Mutating a minibinder against a Hyphomicrobiales ATPase

The starting design is a helical minibinder of 72 residues that lies against an ATPase from Hyphomicrobiales, mainly along the binder's third helix. All structures and all changes in binding described here come from computation, not measurement.

Target sequence: MRNPLLIVLSGCSGGGKSTILDALRNKGFPTIDEPGRRIVRHEMKQGGKSLPWDDPEAFARAAIDLAIEDHEAARAQGGVVFFDRSLIDAASFLRVVTGEESTSLIERYPYARSVFLTPPWQEIYVTDAERKHGFDDAIAEYERLVRDYSALGYEPIILPKTGVRERVDFILDALEA

Starting binder: MSEALKEIFEELKKLKDSGWDPETFRELLEQFRELREREDLDEEEREEILDMEVEIAEDFIVYLLFEKIRRR

Backbone model:
């Protein structure tokens, strides 16, 4: 099952995803912030322990719960909504940490078939003394996400390595087709 | 205030030079927490510091996750 109104942007960290989502928001599209980032911010502010470096399983399960809430709220809106990552990203994290698969859960919360992924892009990937090492991590993250979305029957669409305006036009043109 | 931020940025440099050592990362977060709790800050300033913490934490999360994968 797919829901063509719930559009996911995923991909590697540092690939320009936040800039794209800012531009979409400026065009008036509703966007939903990354569940993992919201968990981290909340826990750090409250002094909680559901953080990836303290209790990675608790973090992953909290991110899954939040992604489900996001999906339900966006579906109730009835219009196009862009997601900064998805339940699939959170479940992928849980699988890395615990080995637990979440396939049946994920099938209950369908997104649009086309998922837009930011590829690793060395020219915009910024690290200090560990540039090569950190970029390899971005590649591995990207490749894992491509595999996970594909295995669930989604179609990863790799964003061009262009400026934000062209990336947004690319996404919107793809959705009109 | 600017001296406290300078000390935090020096610790961030040490973290990166250490190869993202978890204990050095935890020490950096504690310094950010202490900075956010200063009585001379307003809520907007505290939120800005928290935003900086979250950005650094996101870089650490990417590193930590993929080090776990590579080590298995």
């Amino acid at each position: 099952m797919r829901n063509p109104l719930l559009i996911v942007l995923s991909g590697c960290s540092g690939g320009g995803k936040s800039t794209i989502l800012d531009a979409l928001r400026n065009k008036g599209f509703p966007t939903i912030d990354e569940p993992g980032r919201r968990i981290v911010r909340h826990e750090m502010k409250q002094g909680g322990k559901s953080l990836p470096w303290d209790d990675p399983e608790a973090f992953a399960r909290a991110a899954i719960d939040l992604a489900i809430e996001d999906h339900e709220a966006a579906r109730a809106q009835g219009g196009v909504v862009f997601f900064d990552r998805s339940l699939i990203d959170a479940a992928s994290f849980l699988r890395v940490v615990t080995g637990e698969e979440s396939t049946s859960l994920i099938e209950r919360y369908p997104y649009a078939r086309s998922v837009f992924l930011t590829p690793p892009w060395q020219e915009i990937y910024v690290t200090d003394a560990e540039r090569k090492h950190g970029f390899d991590d971005a590649i591995a993250e990207y490749e894992r996400l491509v595999r996970d979305y594909s295995a669930l029957g989604y179609e990863p669409i790799i964003l061009p390595k262009t400026g934000v305006r062209e990336r947004v036009d690319f996404i919107l043109d793809a959705l009109e087709a | 205030m600017s001296e406290a931020l300078k000390e935090i940025f020096e610790e961030l440099k040490k973290l990166k030079d250490s190869g993202w050592d978890p204990e050095t990362f935890r020490e950096l977060l504690e310094q950010f927490r202490e900075l956010r709790e200063r009585e001379d800050l307003d809520e907007e300033e505290r939120e800005e510091i928290l935003d900086m913490e979250v950005e650094i934490a996101e870089d650490f999360i990417v590193y930590l996750l993929f080090e776990k994968i590579r080590r298995r």

Binder residues F25, L29, A57, F60, I61 and L64 gather around W53, a tryptophan in a target loop, while binder R26 reaches its backbone and the neighbouring target D54. Early in helix 3, binder E43, E47, D51 and E58 face a basic target helix bearing R37, R41 and K45. At the far end, binder L65, F66 and I69 meet a patch formed by target F93, V96, D137 and A140.

All mutations are in the binder. Each mutant is built from, and compared with, the best design so far, called the reference.

Problem. If E43->V/E47->R went into the binder, would the complex be more or less stable?

Solution. Far less stable, by prediction. In the reference, both helix 3 glutamates form salt bridges with target K45, and E47 also pairs with target R41. The mutant cannot be placed reliably, so its contacts are unknown. Removing these acids and bringing a positive charge to a basic surface is a likely cause, though the mutations cannot be judged separately.

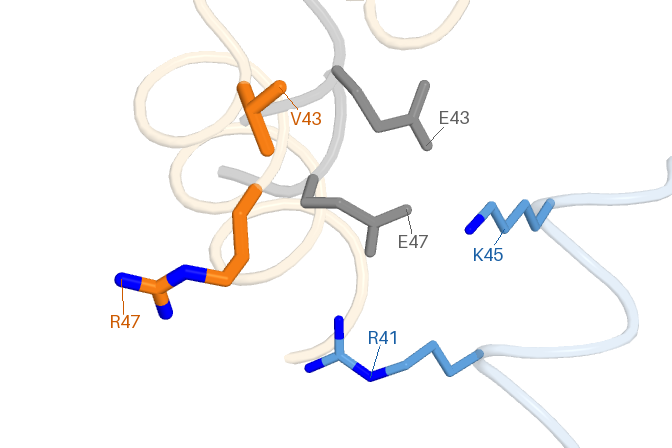
E43->V/E47->R near target R41 and K45, with old side chains in gray, new ones in orange and target residues in blue. In every panel, a dashed line is a polar contact in that particular model; the description keeps to bonds found in a majority of the models.

Problem. Would F25->L/D51->Y likely compromise the binder's hold on the target?

Solution. Yes, the predicted hold weakens. Binder F25, in helix 2, rests against target W53, and binder D51, in helix 3, pairs with target R41. No dependable structure emerges for the mutant. The lost aromatic ring, the lost charge or the bulk of tyrosine could each contribute.

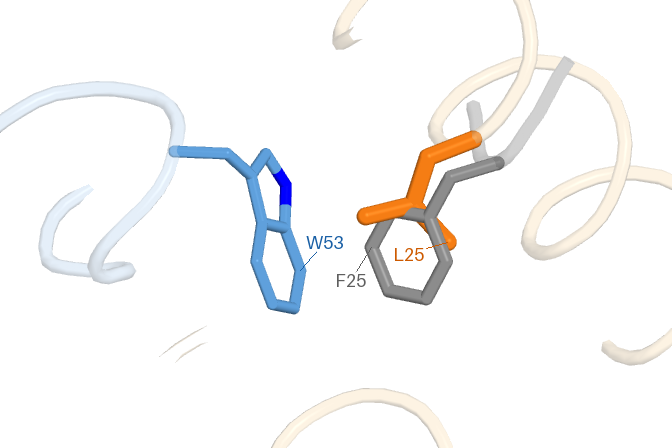
F25->L beside target W53.

Problem. Would A57->S tighten or loosen the grip on the target?

Solution. It is predicted to tighten it. This helix 3 position touches target W53 both before and after, and elsewhere binder E58 stops packing against target R37. These contacts do not explain the gain, although serine is evidently small enough to fit while adding a hydroxyl. The mutant becomes the reference.

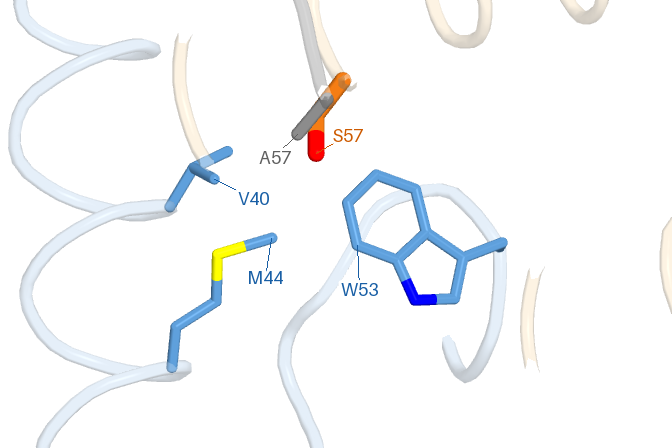
A57->S among target V40, M44 and W53.

Problem. What's the verdict on K16->N/D51->E?

Solution. Unfavourable, with weaker predicted binding. Binder K16, in helix 1, has a salt bridge with target E130, whereas the neutral asparagine only grazes target A129 and E130. The longer E51 keeps the pairing with target R41 and reaches target R37 too, but binder E43 loses target K45. The new pairing apparently fails to offset the losses.

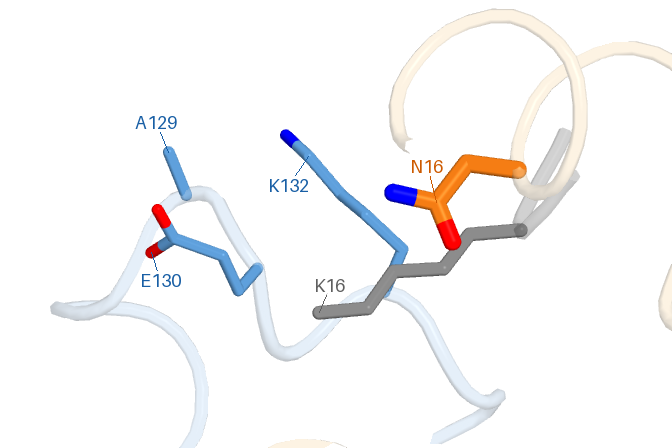
K16->N near target A129, E130 and K132.

Problem. After E47->D/F60->M, does the binder attach to the target better than before?

Solution. No, it is expected to attach less well. The shorter acid at 47 retains target R41 but no longer reaches target K45. Methionine at 60, further along helix 3, hardly meets target W53, where phenylalanine sits snugly. Binder D17 also comes near the like charge of target E130. Any of these could matter.

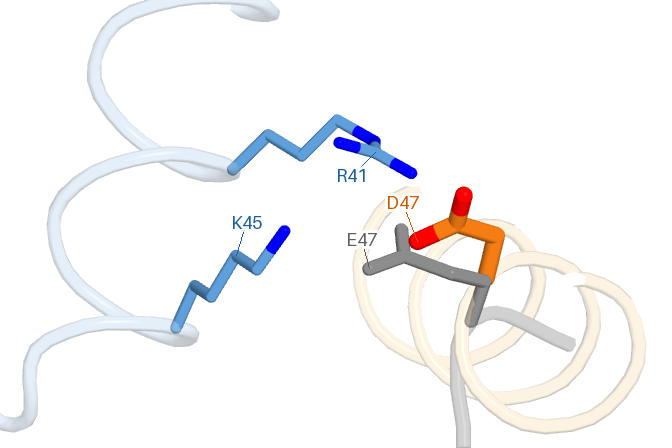
E47->D facing target R41 and K45.

Problem. With F60->L/K68->V in the binder, would the complex be more or less stable?

Solution. Less stable, in the model. Leucine at 60 still touches target W53, but without an aromatic face. Near the end of helix 3, binder K68 lies across target V96 and V97, while the shorter valine reaches only V96. Binder L50 also loses target M44. Thinner packing is a plausible cause, with neither mutation singled out. The reference still carries A57->S alone.

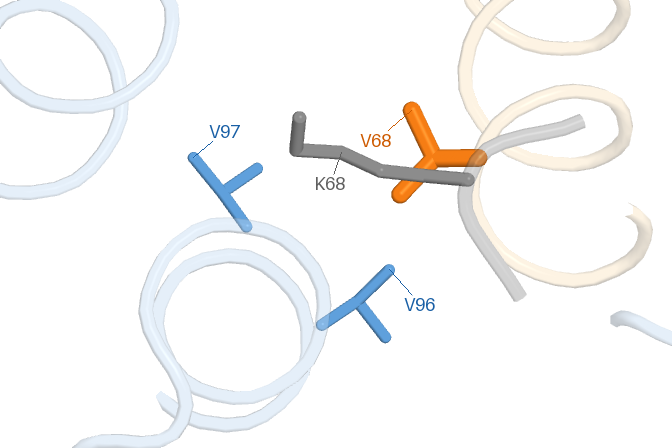
K68->V next to target V96 and V97.

Problem. Would F66->R likely compromise the hold on the target?

Solution. Unlikely; the computed hold tightens. Binder F66, in helix 3, lies against target D137 and A140. Arginine preserves that packing and adds a salt bridge to target D137 and a hydrogen bond to the backbone of target D136. A long, positively charged side chain seems to suit this acidic spot better than a nonpolar ring. The mutation joins A57->S in the reference.

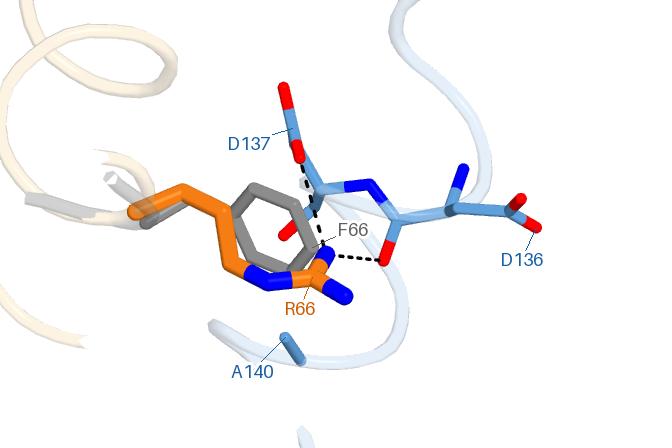
F66->R with target D136, D137 and A140.

Problem. Would F60->W tighten or loosen the grip?

Solution. Loosen it, according to the prediction. Both rings contact target W53, so the contacts offer no clear reason. Since this mutation stands alone, it shows that a larger aromatic is no improvement here; phenylalanine may simply match the space better.

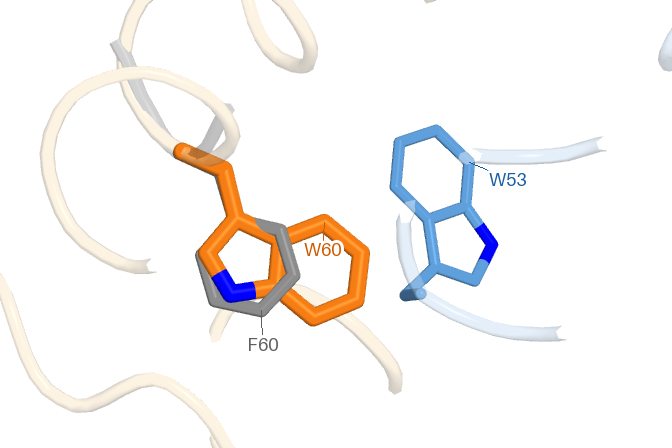
F60->W against target W53.

Problem. What's the verdict on K13->E?

Solution. Neutral: predicted binding is essentially unchanged. Binder K13, in helix 1, leans on target E130, and the glutamate finds no lasting partner. That even a charge reversal makes little difference suggests a peripheral contact. The reference keeps K13.

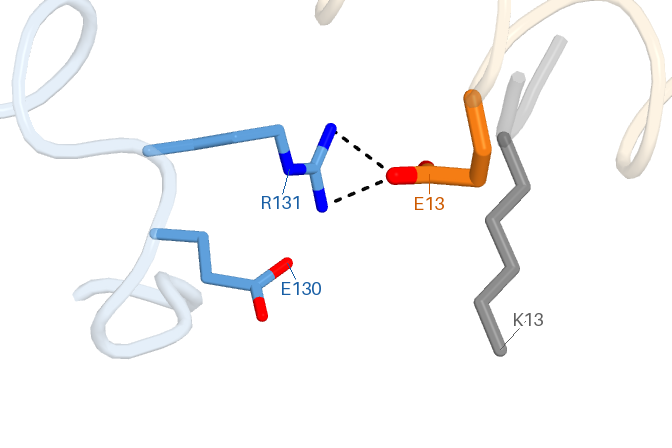
K13->E near target E130 and R131.

Problem. After R26->K/I69->E, does the binder attach better than before?

Solution. Yes, it is predicted to attach better. In helix 2, lysine keeps the arginine's hydrogen bond to the target W53 backbone and its salt bridge with target D54, and also settles against W53. Late in helix 3, glutamate retains the isoleucine's contact with target V96 and adds a salt bridge to target R144. Binder R72 gains a hydrogen bond to the backbone of target V97, while binder R66 loses its salt bridge with target D137. Each new side chain seems to combine packing with charge pairing, but the credit cannot be divided. Both enter the reference.

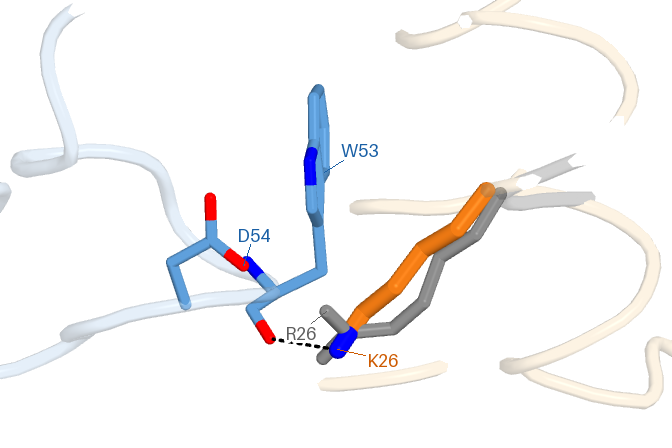
R26->K beside target W53 and D54.

Problem. If D51->S went into the binder, would the complex be more or less stable?

Solution. About equally stable, as modelled. The salt bridge with target R41 becomes a hydrogen bond to the same residue, and binder K26 loses its pairing with target D54. A small polar group appears sufficient at 51, even without a charge. The reference retains D51.

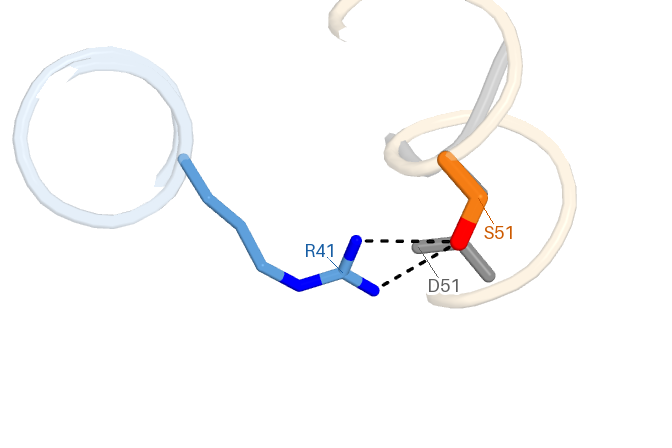
D51->S facing target R41.

Problem. Would L29->F/E69->N likely compromise the hold?

Solution. Yes, a weaker hold is predicted. Binder L29, in helix 2, touches target M44 and W53, but phenylalanine keeps only M44. Asparagine at 69 stays against target V96 without the salt bridge to target R144. Binder K26 loses its packing with target W53 and its pairing with target D54, and binder R66 replaces R70 as the partner of target D137. Both regions are disturbed, so either mutation may be responsible.

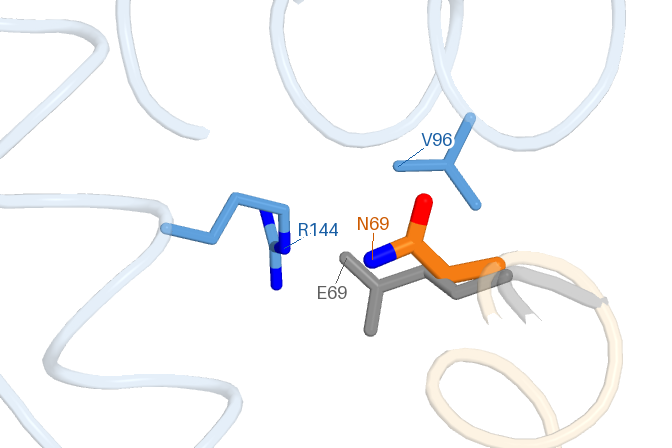
E69->N near target V96 and R144.

Problem. Would K68->I tighten or loosen the grip?

Solution. Neither, the prediction suggests. In this reference, binder K68 touches target V97. Isoleucine extends the contact to target P56 and V96, but binder E69 loses its salt bridge with target R144. The gain and loss may cancel, and the reference keeps K68.

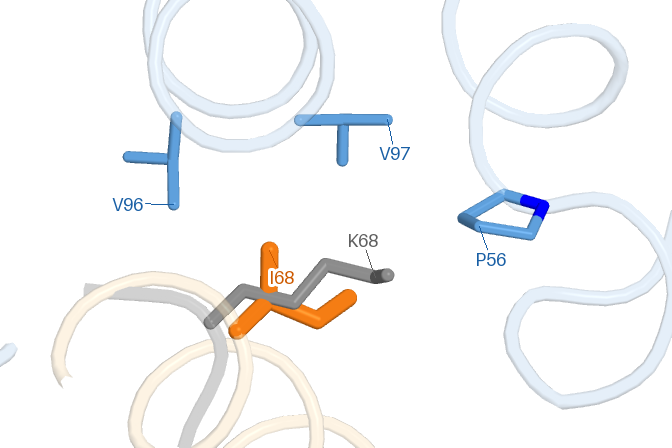
K68->I among target P56, V96 and V97.

Problem. What's the verdict on K26->I/F60->N?

Solution. Strongly unfavourable, with much weaker predicted binding. In the reference, both residues engage target W53, and binder K26 also pairs with target D54. The mutant's position on the target is too uncertain to give contacts. Isoleucine cannot offer lysine's polar bonds, and asparagine lacks phenylalanine's broad nonpolar face, so the pair probably undermines the W53 site from two sides.

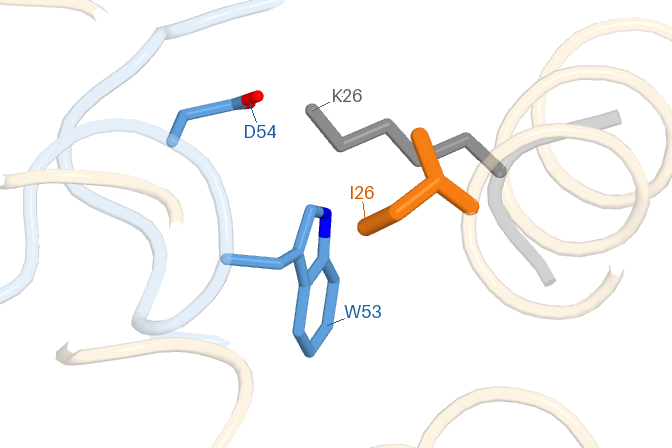
K26->I near target W53 and D54, with the mutant laid onto the reference's pose.

Problem. After S57->W, does the binder attach better than before?

Solution. No, it is expected to attach far less well. Tryptophan touches target M44 as well as W53, but binder K26 loses its packing with target W53 and its salt bridge to target D54, and binder L29 loses target M44. New salt bridges, from binder E55 to target R37 and binder R66 to target D137, do not rescue it. The large ring probably crowds a space that accommodates alanine or serine.

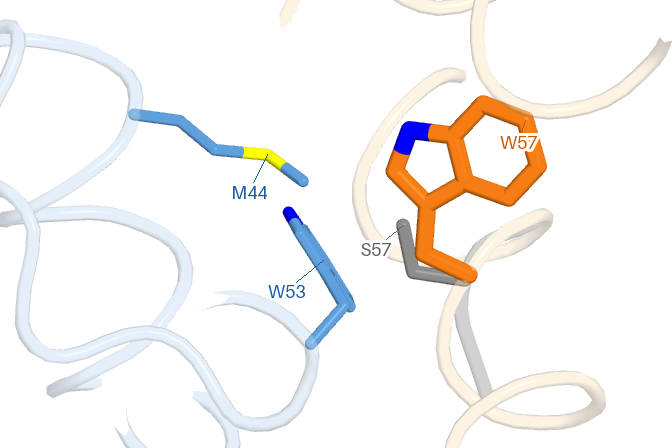
S57->W against target M44 and W53.

Problem. With R36->E in the binder, would the complex be more or less stable?

Solution. Less stable, by computation. Binder R36, in helix 2, only brushes target M44 and K45, and the glutamate makes no persistent contact. So small a change at the interface does not account for the result. An effect on charge balance within the binder is possible. R36 stays.

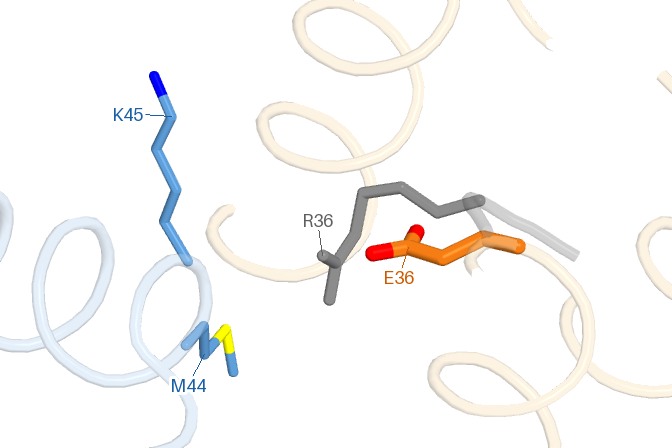
R36->E near target M44 and K45.

Problem. Would K13->Y likely compromise the hold?

Solution. Unlikely; the predicted hold stays about the same. In this reference, neither lysine nor tyrosine at this helix 1 position keeps in touch with the target. As with K13->E, the position seems to matter little, and the mutation is not kept.

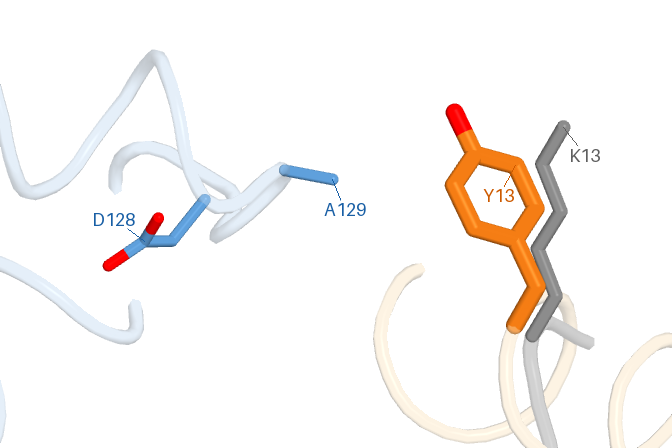
K13->Y near target D128 and A129.

The best design overall carries R26->K/A57->S/F66->R/I69->E. It is predicted to bind far better than the starting design, and its interface is modelled with confidence.

Final binder: MSEALKEIFEELKKLKDSGWDPETFKELLEQFRELREREDLDEEEREEILDMEVEISEDFIVYLLREKERRR

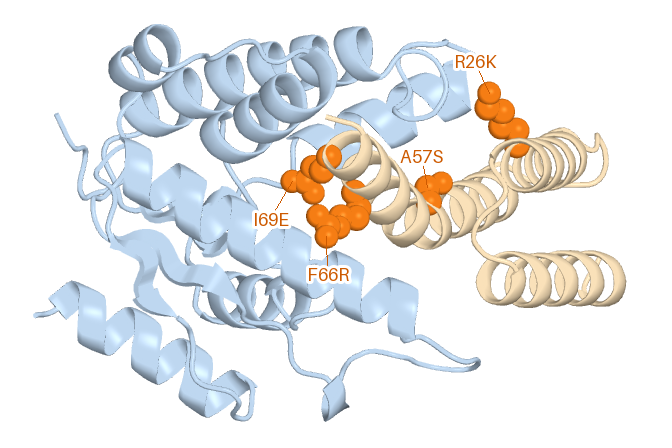
The whole final complex, with the target in pale blue, the binder in pale orange and side chains that differ from the start as orange spheres.

The predictions favor a close fit around target W53, supplied by binder F25, L29, F60, I61 and L64. Position 57 does best with serine, and tryptophan is to be avoided both there and at 60. Every mutant that replaces F60 fares worse, though only F60->W tests that position alone. At binder 26, the favored designs have a long basic side chain that reaches target D54 and the W53 backbone.

Along target R37, R41 and K45, the predictions favor acidic binder residues, such as E47 and E58, with L50 and V54 providing packing. Binder 51 accepts aspartate or serine. Replacing the acids at 43 and 47 with a nonpolar and a basic residue is strongly disfavored.

At the end of helix 3, the predictions favor binder L65 against target F93 and V96, accompanied by long charged side chains: arginine at 66 by target D137 and, as part of a double mutation, glutamate at 69 by target R144. Binder 13 is tolerant and 68 accepts isoleucine, whereas an acid at 36 is best avoided. Throughout, an added contact is no guarantee of better predicted binding, especially when neighbouring residues lose theirs.